A minibinder against an AfsR/SARP family transcriptional regulator

A glycine flanked by two leucines marked the place where a helix of the target, an AfsR/SARP family transcriptional regulator from Actinomycetes, turned into a loop. Having no side chain, glycine leaves its backbone open to a partner. The binder was an 82-residue miniprotein.

Target sequence: MPEWSDNEWVLIEQEQYHQLRLYALEAMARRLTAAGRHGEAVAAALSAVRAEPLRESAHRVLIDAHLAAGNRAAAQRQYEQCRRILLDELGLEPSDTLRRLVPHPTTR

Starting binder: MKKEVEEIVEEFIKVAREAGINVDALEKRLERIIETGDEPETKVLRAMLNALGYYMENGEITSEQFNKLREAIEKLIKLLEQ

Structure prediction before any mutation:
């Protein structure tokens, strides 16, 4: 057996747990949005964004929750926050899928 | 700056542009790395792979395009971890 340190095994399990947690938070946010429980949907989605700010799907469920609550301003602000983080950290724009969820000034 | 890094970055940008990804900020970020010699943390490069994977999940790039981009980033990670 290769000499896997305890640290390597812990890191693999932490990453799997991290992904499961993100999946669960996003799924919960989507269900709460569909149920009209907007405050709870926002809270779950915000937890996903805080856990992984570079994960566009977490921002997606938060934007959806705001839109379902009729809060277009919050949805727009969340999109702009996602865009700023992705550009600053990765040099990437959000997907067209995310961009189309909200109105924004057209960049030429 | 290493010629290998420049070649990988040029290929990455070419594939990304062909795939329809907006490369303006990405190109500037990668050019800064080449010019300054400041290497990005491999953590940042792995986050970039995850973001590109989301593009593929949404159908905005193909799996073939994603695989080409992934291969380029993985080469960069290997060079930086030497």
């Amino acid at each position: 057996m290769p000499e896997w340190s305890d640290n390597e095994w812990v890191l693999i399990e932490q990453e799997q747990y991290h992904q499961l947690r993100l999946y669960a938070l996003e799924a919960m946010a989507r269900r709460l949005t569909a149920a009209g429980r907007h405050g709870e949907a926002v809270a779950a989605a915000l937890s996903a964004v805080r856990a992984e700010p570079l994960r566009e799907s977490a921002h997606r469920v938060l934007i959806d929750a705001h839109l379902a609550a009729g809060n277009r301003a919050a949805a727009q602000r969340q999109y702009e926050q996602c865009r700023r983080i992705l550009l600053d950290e990765l040099g990437l724009e959000p997907s067209d899928t995310l961009r189309r969820l909200v109105p924004h000034p057209t960049t030429r | 700056m290493k010629k290998e890094v420049e070649e990988i970055v040029e290929e990455f940008i070419k594939v990304a542009r062909e795939a329809g990804i907006n490369v303006d900020a990405l190109e500037k970020r990668l050019e800064r790395i080449i010019e300054t010699g400041d290497e990005p943390e491999t953590k940042v490069l792995r986050a970039m792979l995850n973001a590109l994977g989301y593009y593929m999940e949404n159908g905005e790039i193909t799996s073939e395009q994603f695989n080409k981009l992934r291969e380029a980033i993985e080469k960069l990670i290997k060079l930086l971890e030497q």

All structures here were modeled, and every effect on binding was a prediction rather than a measurement.

The glycine was the target's G91. At the start, binder helix 2 met it through A25 and L26, while R29 hydrogen-bonded to the backbone of the target's D88 and E89. From binder helix 3, M48 and L52 touched the target's L90 and L92, Y54 lay against its E56 and S57, and Y55 bonded to its E93 backbone. Binder E60, in a loop, reached the target's S95, D96 and T97. Each variant was made from the current lead and compared with it.

The first variant, K43R, was predicted to bind better. Neither lysine nor arginine at this position in binder helix 3 touched the target steadily, so the contacts did not explain the gain. The substitution kept the positive charge and was carried forward in the current lead.

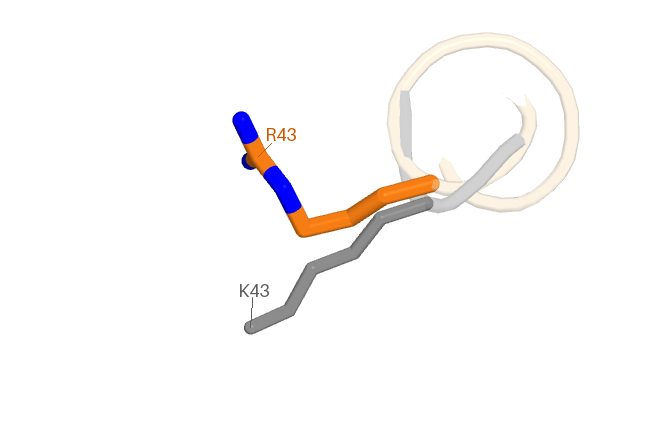
K43R, with no target residue close enough to draw; close-ups show the old side chain in gray, the new in orange and target residues in blue. Each close-up shows one of several predicted models, with close polar atoms joined by dashes; a bond that most other predictions lack is treated as absent in the text.

L26Y with R29K, both in helix 2, came out far behind in the prediction. Tyrosine kept leucine's backbone hydrogen bond to the target's G91 but lost its contact with L92. Arginine had bonded to the target's E89 backbone and rested against L90, whereas lysine only grazed that stretch. Positive charge alone did not preserve those contacts, although either substitution could have caused the drop.

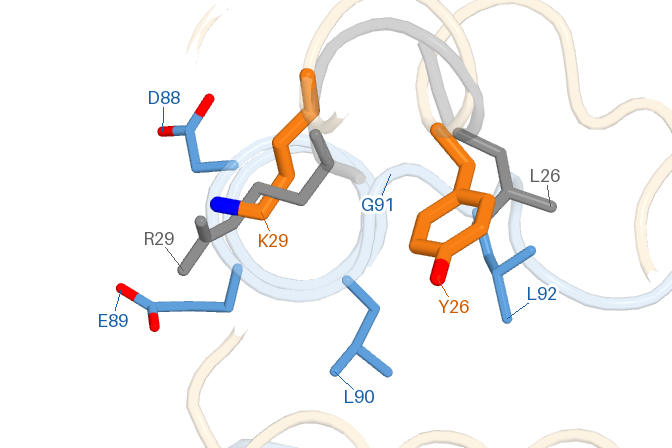
L26Y and R29K beside target residues D88 to L92.

The pair I21F and Y54I was predicted to bind worse. Phenylalanine, in a binder loop, settled against the target's L92, which isoleucine had hardly reached. In helix 3, I54 retained tyrosine's contact with the target's E56 but not with S57. New hydrogen bonds appeared elsewhere, while the one between binder L26 and target G91 disappeared. The two substitutions' effects could not be separated.

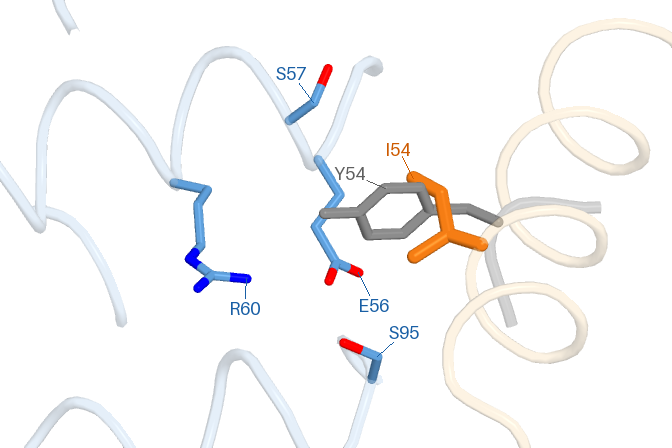
Y54I with target residues E56, S57, R60 and S95.

With R29N alone, predicted binding was far worse. Asparagine merely brushed the target's L87 and G91, giving up arginine's bond to E89 and contact with L90. Binder L26 and L52 also let go of the target's L92. Backbone carbonyls at the end of a helix welcome hydrogen-bond donors, and asparagine was probably too short to reach them.

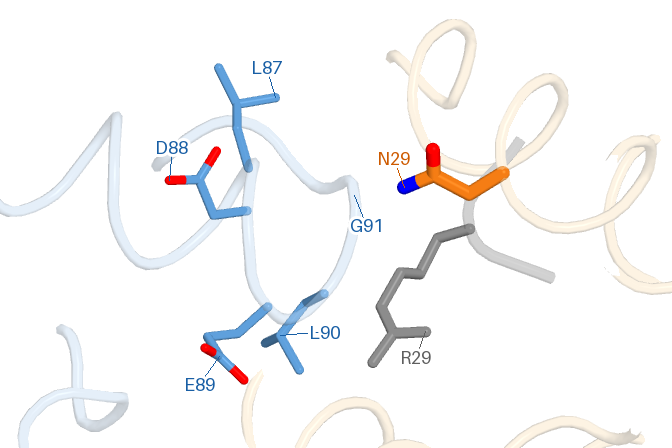
R29N beside target residues L87 to G91.

R29Y fell far behind in the prediction as well. Yet tyrosine did bond to the target's E89 backbone and lay against E89, L90 and G91, although binder L52 lost target L92. Reach was evidently not enough. Taken together, the variants at position 29 suggested that this acidic helix end suited arginine's combination of length, positive charge and a broad hydrogen-bonding tip.

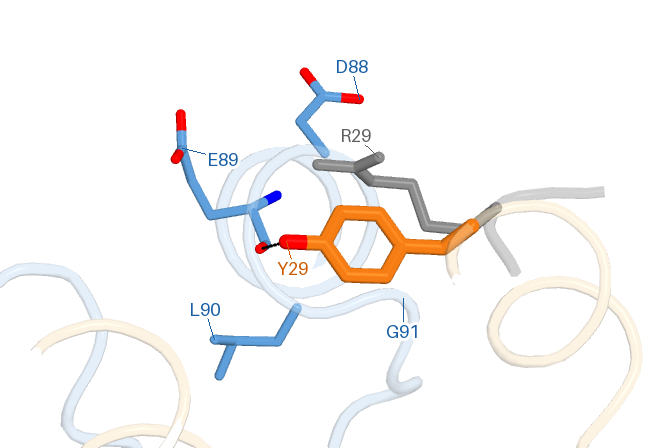
R29Y beside target residues D88 to G91.

E60D, which shortened a binder loop side chain by one carbon, was predicted to bind far worse. Glutamate had lain along the target's S95 and D96 and bonded to the backbone of D96 and T97, as well as to the T97 side chain. Aspartate kept only that last interaction, and binder contacts with the target's L90 and L92 thinned. Glutamate's length probably let it reach the backbone amides at the start of a helix, a good site for a carboxylate even with the like-charged D96 nearby.

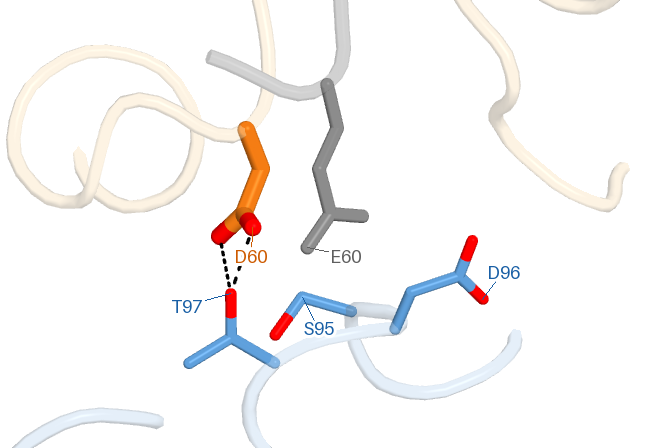
E60D with target residues S95, D96 and T97.

Combining R32F and Y54F left the variant far behind in the prediction. Binder R32 had only skimmed the target's D88, and phenylalanine there made no lasting contact. F54 stayed against the target's E56 but traded S57 for S95. Losing the tyrosine hydroxyl or a positive charge near an acidic patch could each have mattered.

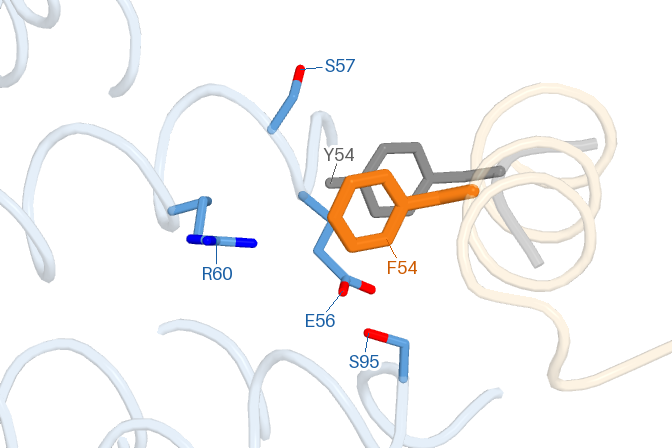
Y54F with target residues E56, S57, R60 and S95.

On its own, Y54D was predicted to bind worse. Aspartate gave up the ring's contacts with the target's E56 and S57 and placed a negative charge near E56, where repulsion would be expected. Binder E60 also lost a hydrogen bond to the target's T97.

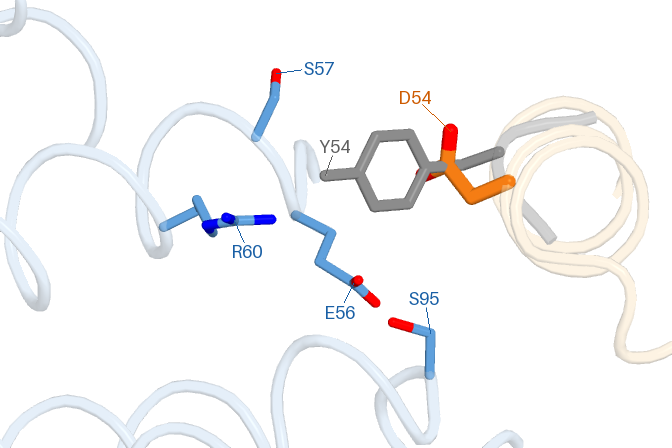
Y54D with target residues E56, S57, R60 and S95.

Y54K offered the opposite charge and also came out behind in the prediction. Lysine formed no salt bridge with the target's E56 and had only glancing contact with S57 and S95. Binder N58 gained a bond to the target's T97, but E60 lost its own bonds there. Since neither charge helped, tyrosine's close fit against this surface probably mattered more than electrostatics.

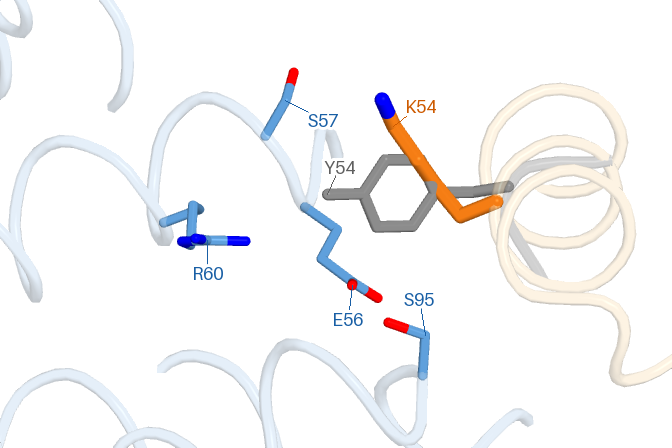
Y54K with target residues E56, S57, R60 and S95.

Y54F together with E60L was predicted to bind far worse. The model could not place this binder reliably, so no new contacts could be read. Leucine's side chain cannot make the hydrogen bonds that glutamate had made around the target's D96 and T97, a plausible cause, but the tyrosine hydroxyl was removed at the same time.

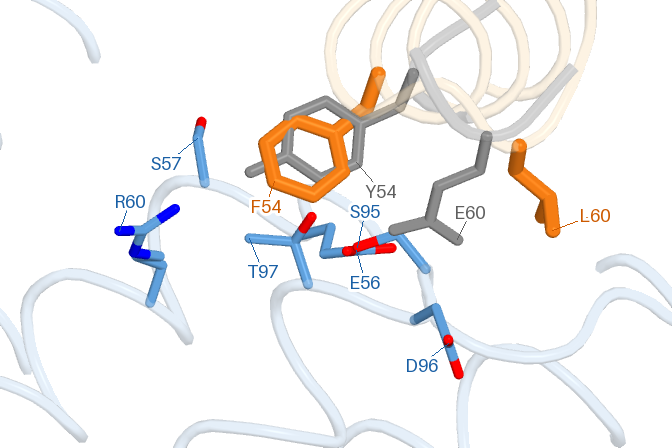
Y54F and E60L with target residues E56, S57, R60 and S95 to T97.

For A25I with Y54F, the prediction put the variant far behind. Isoleucine touched the target's G91 as alanine had, and F54 contacted E56, S57 and S95. Binder R29 gained backbone bonds, but R29 and A47 left the target's L90, and L52 left L92. The bulkier residue may have pushed the binder away from those leucines, though Y54F, never tested alone, could also have been responsible.

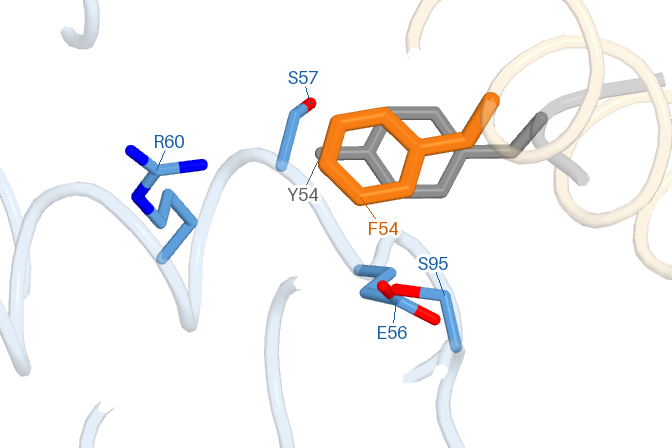
Y54F with target residues E56, S57, R60 and S95.

A51L and N58S, both in helix 3, together came out ahead in the prediction. Alanine had scarcely reached the target's L90 and L92, whereas leucine nestled against E56, L86 and L92. Serine largely gave up asparagine's contact with the target's T97. Binder Y54 gained a hydrogen bond to target S57 and A47 met target L54, while L26, R29 and L52 lost contacts with the leucines flanking G91. Filling a mostly hydrophobic space was a likely reason for the gain, but neither substitution was isolated. Both joined K43R in the current lead.

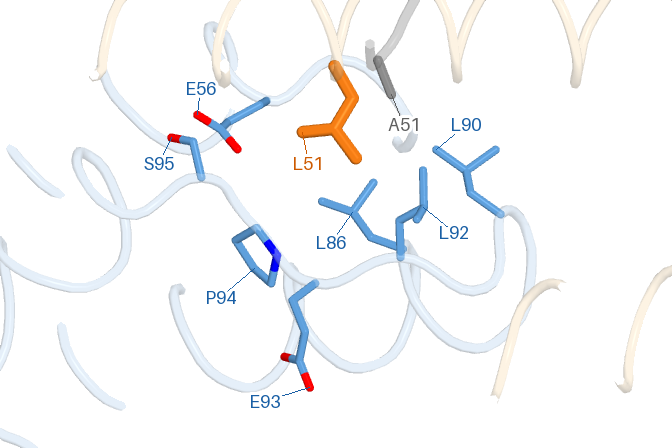
A51L among target residues E56, L86, L90 and L92 to S95.

N50D with L52F left predicted binding about the same. Binder position 50 had no steady contact before or after. Phenylalanine reached the target's L92, which L52 no longer did, and binder L26 returned to it too. With L51 already covering that leucine, further contact may have added little, and the pair was not kept.

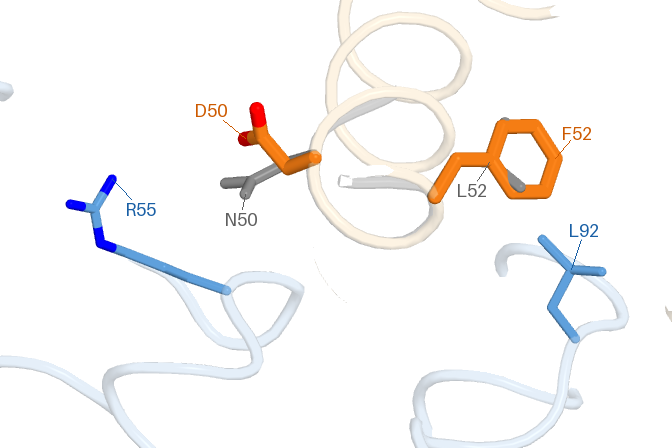
N50D and L52F with target residues R55 and L92.

The single substitution Y55L was predicted to bind far worse, and the model found no dependable placement for the binder. Tyrosine, in helix 3, had hydrogen-bonded to the target's E93 backbone and rested against S95. Leucine has neither the hydroxyl nor the flat ring, so it probably could not hold this part of the loop.

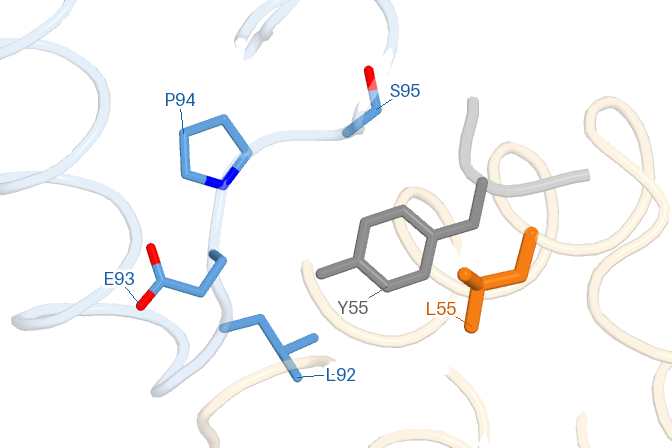
Y55L, laid onto the earlier design's pose, with target residues L92 to S95.

E41Q came out about level in the prediction. Neither residue at this binder loop position engaged the target. Contacts around the target's L90, G91 and L92 shifted without changing the outcome, and the current lead stayed as it was.

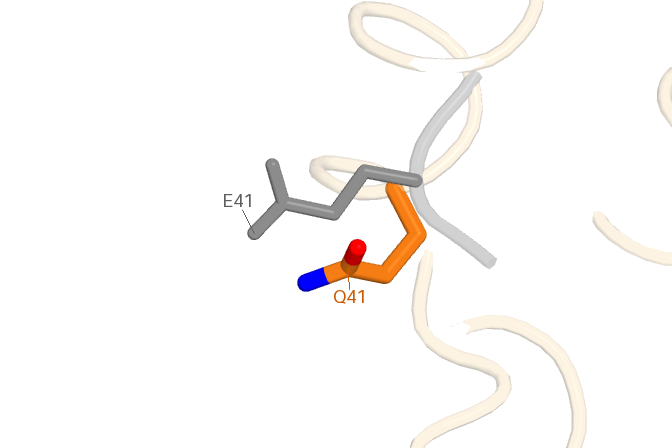
E41Q, with no target residue close enough to draw.

I21T with A25D was predicted to bind far worse, with no trustworthy model of the complex. Binder I21 had lain at the edge of the target's L92, and A25 directly against G91. Aspartate may have been hard to bury against the glycine in an already acidic region, but the loss of hydrophobic bulk at position 21 could have contributed.

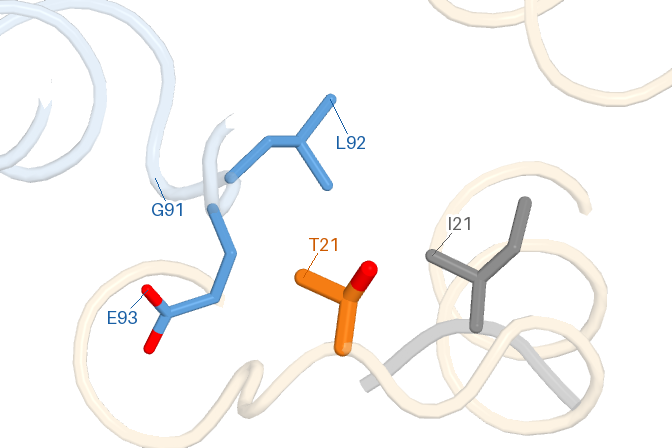
I21T, laid onto the earlier design's pose, with target residues G91, L92 and E93.

The best design overall carried K43R, A51L and N58S. It was predicted to bind far better than the start, and its interface was modeled with confidence.

Final binder: MKKEVEEIVEEFIKVAREAGINVDALEKRLERIIETGDEPETRVLRAMLNLLGYYMESGEITSEQFNKLREAIEKLIKLLEQ

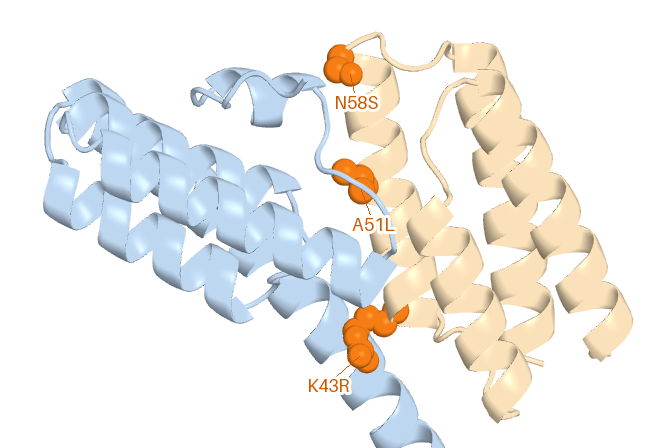
The final complex, with the target in pale blue, the binder in pale orange and side chains differing from the start as orange spheres.

The predictions favored a binder that combined hydrogen bonds to the target's exposed backbone with a hydrophobic center. The backbone partners were arginine at binder position 29 for the target's D88 and E89, tyrosine at 55 for E93, glutamate at 60 for D96, and the main chain of L26 for G91. In the center, binder V44, A47, M48 and L51 covered the target's leucines, with L51 having arrived alongside S58. Tyrosine was preferred at binder position 54, against the target's E56 and S57, and arginine at 43 for reasons that remained unclear.

The predictions argued against shortening binder R29 or E60, replacing R29 with tyrosine, exchanging Y55 for leucine, or putting a charge at position 54. On the weaker evidence of paired substitutions, they also favored keeping binder position 25 small and uncharged where it met the target's glycine.